Side-chain swaps in a minibinder against PilT

The target is the twitching motility protein PilT from a Candidatus Woesearchaeota archaeon.

Target sequence: MKEIILDTNFLLIPGQFNIDIFEEIDRIIPEKHKLYALDKTLDELKKILNNEEQKKKNKHAAELAIQLIDSKDIPIIKTSSNLDVDSILVKKSQNKDTIIATQDIILKKRIKNKVITLRQKKKLILA

Starting binder sequence: GQQQQEQREQRRRIIYYLSIILKDYLRKIRRAKGKKGNGKEEKEIRRKIRRLRAILYQYLKNL

The two are predicted to dock like this:
């Protein structure tokens, strides 16, 4: 079973673009899979939503992301490490059955396996 | 202009997804009501429905 961990910027995609990332994940990952988010990722989304200095469009995308996590019963992985979010994701990506979903080019370069990412605001790809 | 049109499109997209999410919660509450003694799960889902309706109302009000 594949474990797919969604990062913050990836979870903002449904509110930013006209793409159903969940349908797209099912299309590109035909194997049995389950979606996850880190507790730190949920914390980042809440900070965006509650930050008065954020643009409204970002707050709206964060609010939708939080509601999608809850409605789809996406499990929250509790992290006890003092490592930053990207370092935690890199460490988890070392498991062969784990796929990171991210838009972050710097994070992608640190991950040896293919990641799920959005191409040209249209489709998800493994890259 | 273009910025106002993009904001309206995002708001409609969010309303669409929130409506789908609300339907999912309503389906879950019906399932929870069928379980004997599961008041904690039902209460939690009802709280989520109330919160989601409040959020959805704010987006609809601004159309």
């Amino acid at each position: 079973m594949k474990e797919i961990i969604l990062d913050t910027n990836f979870l903002l995609i449904p509110g930013q673009f006209n793409i159903d990332i969940f349908e797209e994940i099912d299309r590109i990952i035909p194997e049995k899979h389950k979606l996850y988010a880190l507790d730190k990722t949920l914390d980042e989304l809440k900070k965006i939503l509650n930050n008065e200095e954020q643009k409204k469009k970002n707050k709206h995308a964060a609010e939708l992301a939080i509601q999608l996590i809850d409605s789809k019963d996406i499990p929250i992985i509790k992290t006890s490490s003092n490592l930053d979010v990207d370092s935690i994701l890199v460490k988890k990506s070392q498991n062969k059955d784990t796929i990171i979903a991210t838009q972050d080019i710097i994070l992608k370069k640190r991950i040896k396996n293919k990641v799920i990412t959005l191409r040209q605001k249209k489709k998800l790809i493994l890259a | 202009g273009q910025q106002q049109q993009e904001q309206r499109e995002q708001r409609r997209r969010i309303i669409y997804y929130l409506s789908i999410i609300l339907k999912d919660y309503l389906r879950k509450i019906r399932r929870a009501k069928g379980k004997k003694g599961n008041g904690k799960e039902e209460k939690e889902i009802r709280r989520k429905i109330r919160r989601l309706r409040a959020i959805l109302y704010q987006y609809l009000k601004n159309l």

All structures here, and all effects on binding, are computed rather than measured.

The first variant carries Tyr17Met in the binder's first helix, and it comes out behind the starting design in the prediction. The tyrosine rests against target Leu64, whereas the methionine version cannot be placed reliably on the target. A flexible chain may replace the broad ring poorly in this setting.

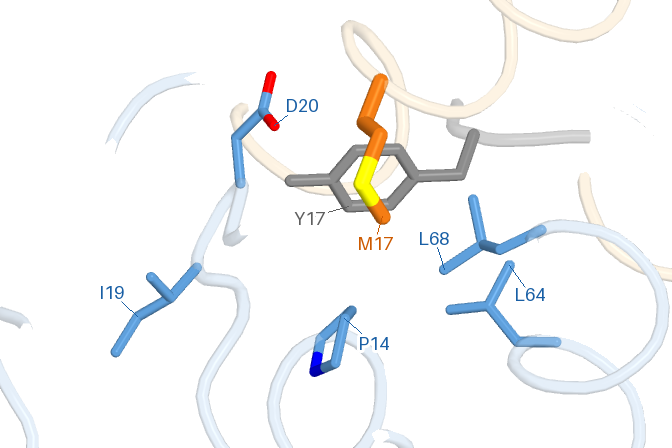
Tyr17Met near target Pro14, Leu64 and Leu68, with the old side chain gray, the new one orange and target residues blue. Dashes in these pictures mark polar contacts in a single prediction; the text goes by what most predictions agree on, which may be fewer bonds.

With Gln10Lys/Asp24Val/Tyr59Trp, predicted affinity falls sharply. In the starting design, binder Gln10 hydrogen-bonds to the backbone of target Gly15 and Lys57, and Tyr59, on the binder's second helix, bonds to target His60 and Glu63. Binder Asp24 has no lasting partner. The variant has no dependable binding geometry, and blame cannot be divided among its swaps.

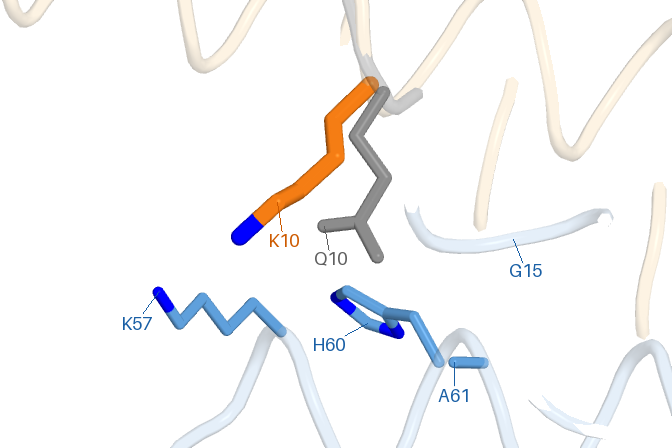
Gln10Lys, overlaid on the earlier pose, near target Gly15, Lys57 and His60.

Arg11Ile, in the first helix, raises predicted affinity and gives the best design so far. The arginine has no steady contact, and the isoleucine only grazes target His60, but neighboring binder Gln10 now packs against that histidine too. The benefit may therefore be indirect.

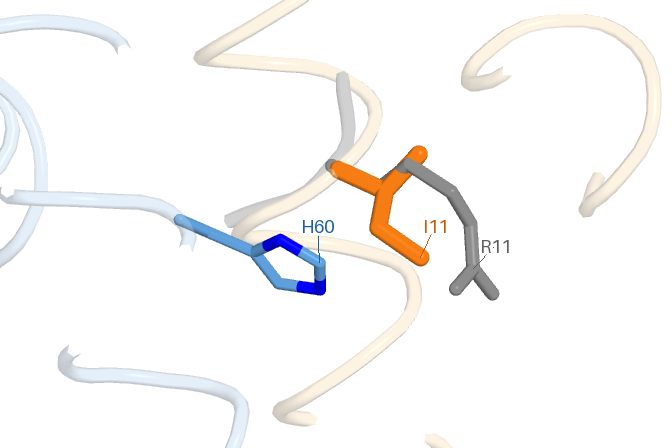
Arg11Ile beside target His60.

Adding Gln10Met to this design lowers predicted affinity. Methionine lies against target Gly15, Lys57, His60 and Ala61, but lacks the amide that bonds to the target backbone. Binder Tyr59 also loses its hydrogen bond to target Glu63. Filling the space seems insufficient here, and glutamine stays.

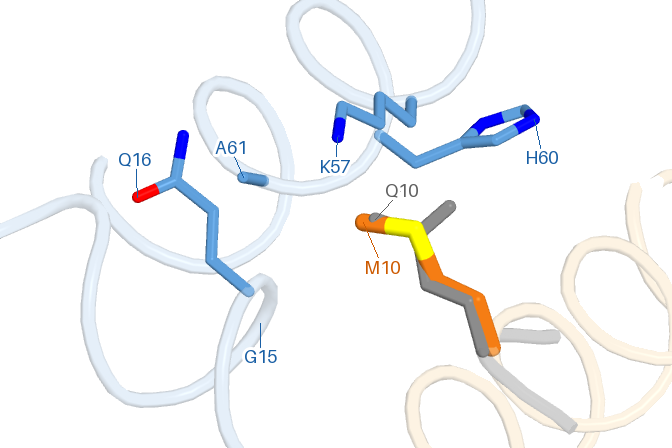
Gln10Met among target Gly15, Lys57, His60 and Ala61.

Ile14Asn/Lys28Ser/Lys48Asn comes out far behind in the prediction. Beforehand, binder Ile14 packs against target His60 and Leu64, while binder Lys28 and Lys48 form salt bridges with target Asp73 and Asp70, respectively. Afterward, no convincing complex emerges. Removing a hydrophobic contact or either charge pair could plausibly hurt, but the effects are not separated.

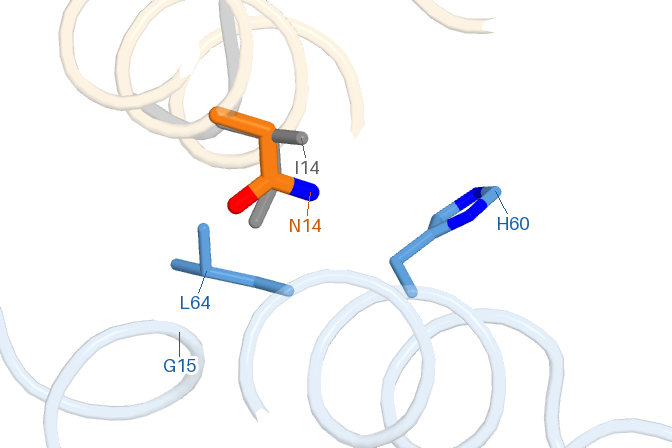
Ile14Asn, overlaid on the earlier pose, near target Gly15, His60 and Leu64.

Predicted affinity falls steeply with Tyr25Glu in the first helix. The tyrosine hydrogen-bonds to target Asp70 and leans on Ser71; with glutamate, the binder's placement becomes uncertain. A likely reason is repulsion, since the swap brings a negative charge toward target Asp70 and Asp73.

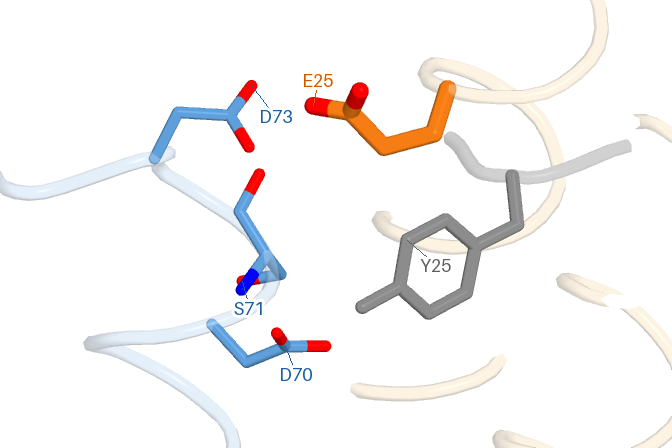
Tyr25Glu, overlaid on the earlier pose, near target Asp70, Ser71 and Asp73.

Ile55Leu, in the second helix, comes out ahead in the prediction and is kept alongside Ile11. Isoleucine touches target Glu63, and leucine reaches Gln67 as well, although binder Arg13 stops packing against target Asn18. The two side chains are isomers, so moving the branch farther from the backbone probably improves the fit. Leucine also generally suits helices better.

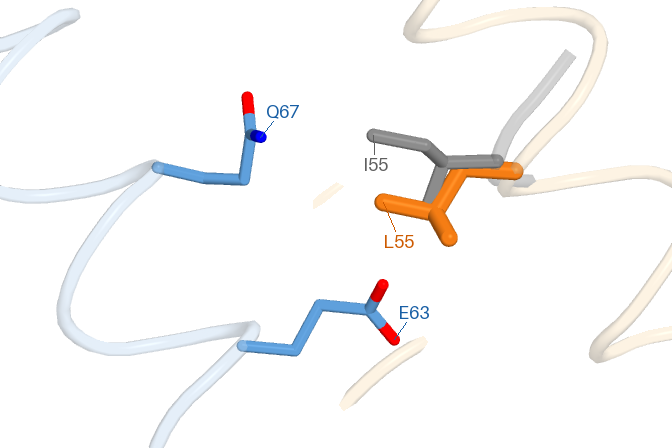
Ile55Leu beside target Glu63 and Gln67.

For Ile14Val/Tyr17Met/Lys36Gly, the fall in predicted affinity is large. Binder Ile14 rests on target His60, whereas the shorter valine only brushes Leu64. Binder Met17 keeps the tyrosine's contact with target Pro14 but trades Leu64 for Leu68, and binder loop position 36 has no steady contact either way. The binder shifts, gaining some contacts but losing the bonds from its Gln10 to the target backbone, which may be the main cost.

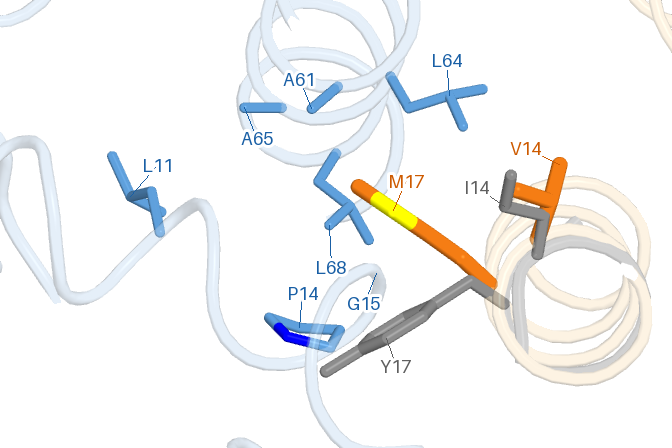
Tyr17Met and Ile14Val near target Pro14, Leu64 and Leu68, with the old binder overlaid on the new pose.

Tyr17Met/Ile21Val/Tyr25Phe raises predicted affinity, and all three first-helix swaps enter the best design so far. Binder Met17 lies against target Leu64 and Leu68, where tyrosine met Pro14 and Leu64. Binder Val21 retains the isoleucine's contacts with target Gln67, Leu68 and Ser71. Binder Phe25 gives up hydrogen bonds but packs against target Asp70 and Ser71, and binder Ile14 gains contacts with target Gly15 and Leu64. Since Tyr17Met alone set the starting design back, its value seems to depend on its surroundings, though no single swap can take the credit.

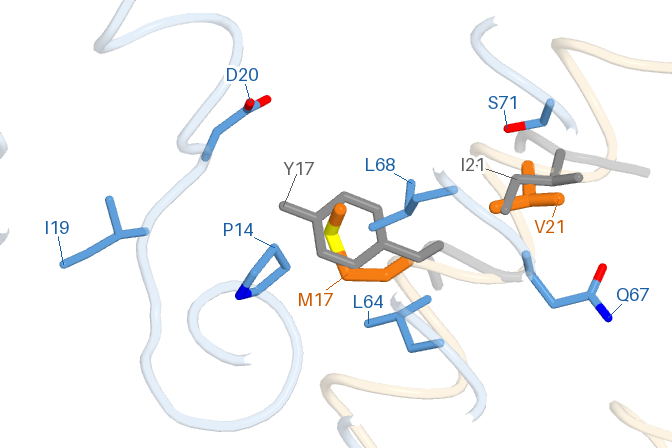
Ile21Val and Tyr17Met near target Leu64, Gln67, Leu68 and Ser71.

Arg13Val, in the first helix, comes out behind in the prediction. Arginine stretches along target Gly15, Phe17 and Asn18, hydrogen-bonding to Asn18 and the Phe17 backbone. Valine touches only Asn18, and binder Met17 loses target Leu68. A short side chain apparently covers too little of this target loop.

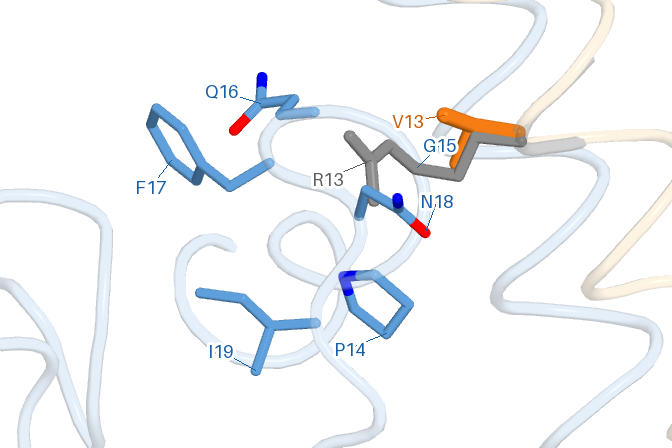
Arg13Val near target Gly15, Phe17 and Asn18.

Asp24Val on its own sends predicted affinity down sharply. In the best design so far, this first-helix aspartate hydrogen-bonds to target Ser71 and forms a salt bridge with Lys72. Valine can do neither, and the variant finds no reliable position. A residue with no steady partner at the start thus appears to matter in the current design.

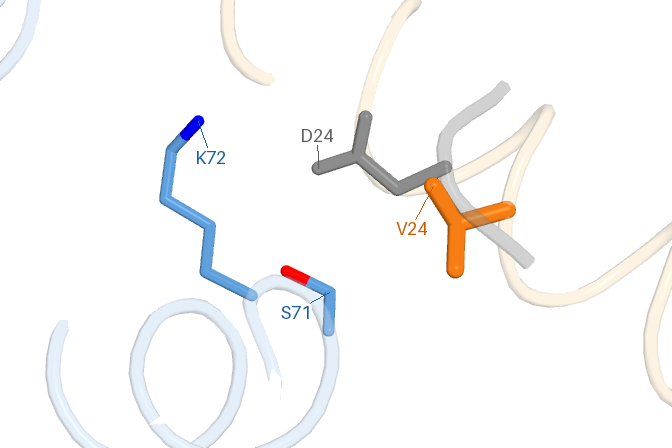
Asp24Val beside target Ser71 and Lys72.

The prediction puts Ile14Ala/Leu55Phe/Tyr59Trp far behind. Alanine loses the isoleucine's contacts with target Gly15, His60 and Leu64. Both new rings lie against target His60 and Leu64, but the tyrosine's hydrogen bonds are gone. The binder also shifts, and its Gln10 lets go of the target backbone. Added bulk on the second helix does not seem to repay these losses.

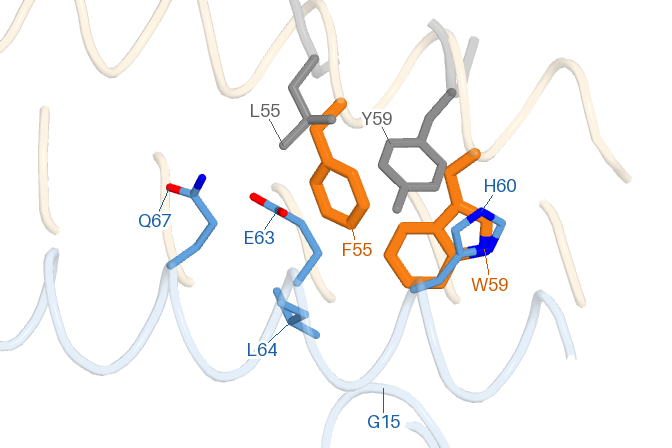
Tyr59Trp and Leu55Phe near target His60, Glu63 and Leu64.

The reversal Phe25Tyr leaves predicted affinity about level, so phenylalanine stays. The restored hydroxyl bonds to target Asp70, and either ring rests on Ser71, suggesting that this hydrogen bond adds little. The earlier gain from Tyr17Met/Ile21Val/Tyr25Phe therefore probably comes from binder position 17, position 21 or both.

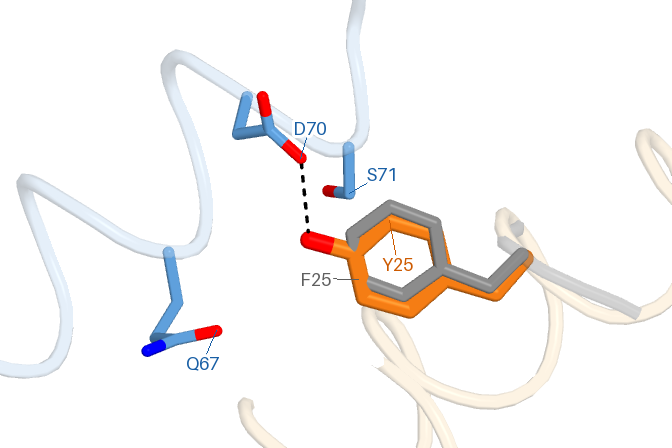
Phe25Tyr near target Gln67, Asp70 and Ser71.

With Gln10Lys alone, predicted affinity falls a long way. The amide that bonds to the backbone of target Gly15 and Lys57 is removed, and no trustworthy pose results. Lysine may cost more than methionine because it also brings a positive charge near target Lys57. This swap could suffice to explain the result for Gln10Lys/Asp24Val/Tyr59Trp.

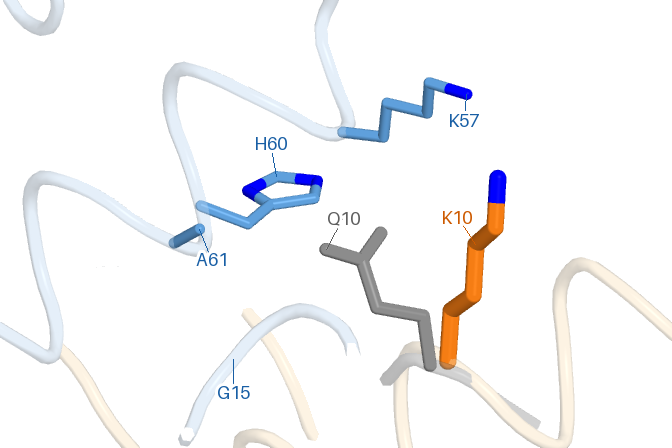
Gln10Lys, overlaid on the earlier pose, among target Gly15, Lys57, His60 and Ala61.

Arg13Trp comes out ahead in the prediction and is carried forward. In place of the arginine's bonds to target Phe17 and Asn18, tryptophan bonds to the backbone of target Pro14 and spreads over Asn18, Ile19 and Asp20. Binder Met17 gains a contact with target Asp20, while binder Ile14 loses target Gly15 and Leu64. Together with the valine result, this suggests that the site rewards a large side chain able to donate a hydrogen bond, with no need for charge.

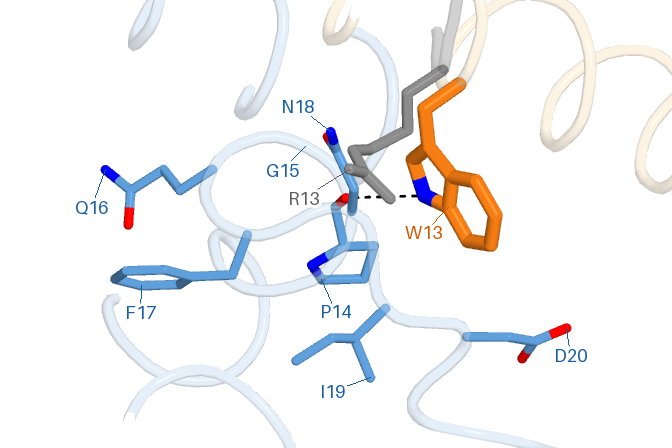
Arg13Trp near target Pro14, Asn18, Ile19 and Asp20.

Gln10Lys/Gly39Arg/Tyr59Trp lowers predicted affinity greatly. Binder Lys10 lacks the glutamine's backbone bonds and sits close to target Lys57, which supports the idea of charge repulsion. Binder Trp59 touches target His60 and Leu64 without the tyrosine's hydrogen bonds, and binder position 39 has no steady contact before or after. A new salt bridge from binder Arg51 to target Glu63 does not make up the difference.

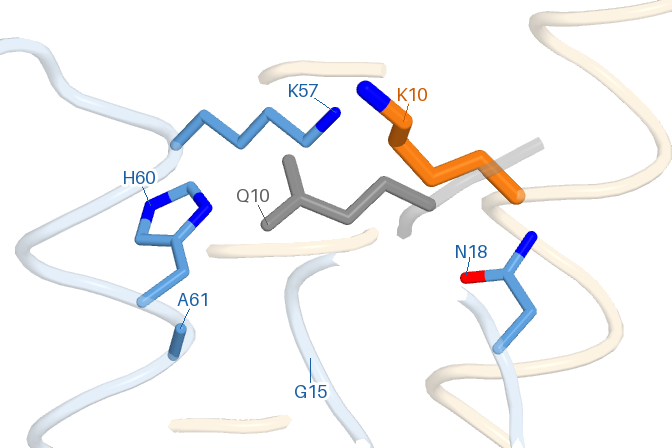
Gln10Lys near target Gly15, Asn18, Lys57 and His60.

Leu52Ala, in the second helix, lands far behind in the prediction. The leucine only skims target Gln67 and alanine has no steady contact, so direct contacts do not explain so large a loss. Binder Asp24 loses its hydrogen bond to target Ser71, and binder Lys28 its packing there, so the leucine may help hold the binder's helices in position.

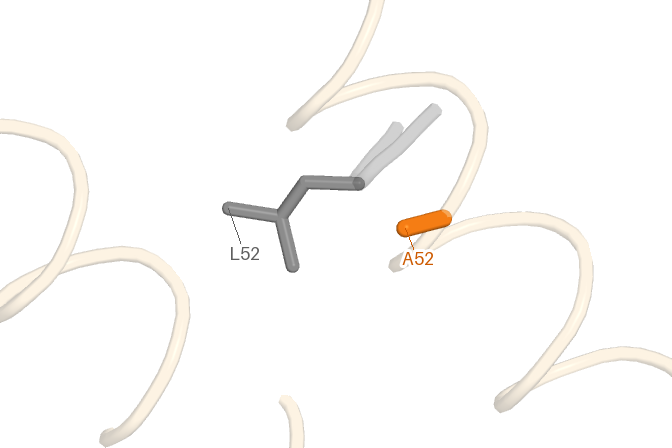
Leu52Ala, with the old binder overlaid on the new pose.

The best design overall is Arg11Ile/Arg13Trp/Tyr17Met/Ile21Val/Tyr25Phe/Ile55Leu. It comes out far ahead of the start in the prediction, and its interface is modelled with confidence.

Final binder sequence: GQQQQEQREQIRWIIYMLSIVLKDFLRKIRRAKGKKGNGKEEKEIRRKIRRLRALLYQYLKNL

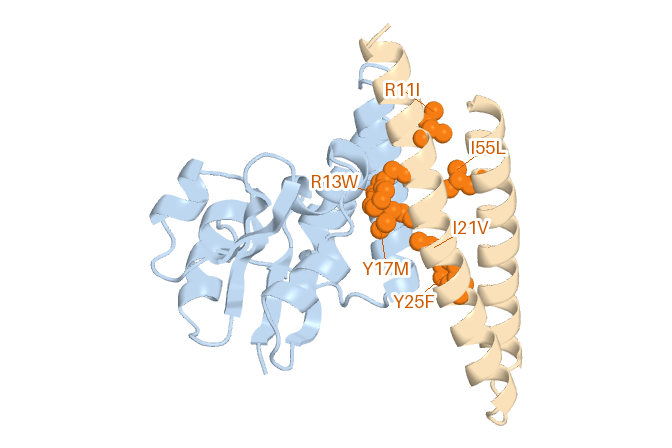
The whole final complex, with the target pale blue, the binder pale orange and side chains that differ from the start as orange spheres.

The predictions favor a binder with a hydrophobic center and polar anchors on either side. In the center, binder Ile14, Met17, Leu18 and Val21 cover target His60, Leu64, Gln67 and Leu68. On one side, binder position 10 is best served by glutamine, bonding to the backbone of target Gly15 and Lys57, and binder position 13 by a large hydrogen-bond donor such as tryptophan. On the other, binder position 25 takes either phenylalanine or tyrosine, while binder Asp24, Lys28 and Lys48 pair with target Lys72, Asp73 and Asp70, respectively. The binder's second helix contributes Leu55 against target Glu63 and Tyr59 bonding to target His60 and Glu63. The case for keeping binder Ile14, Lys28, Lys48 and Tyr59 is less certain, since they are changed only in combinations.

The predictions disfavor replacing the binder's amide at position 10, especially with a positive charge, placing an acid at 25 or valine at 24, and shrinking the side chains at 13 or 52, even though the last hardly meets the target.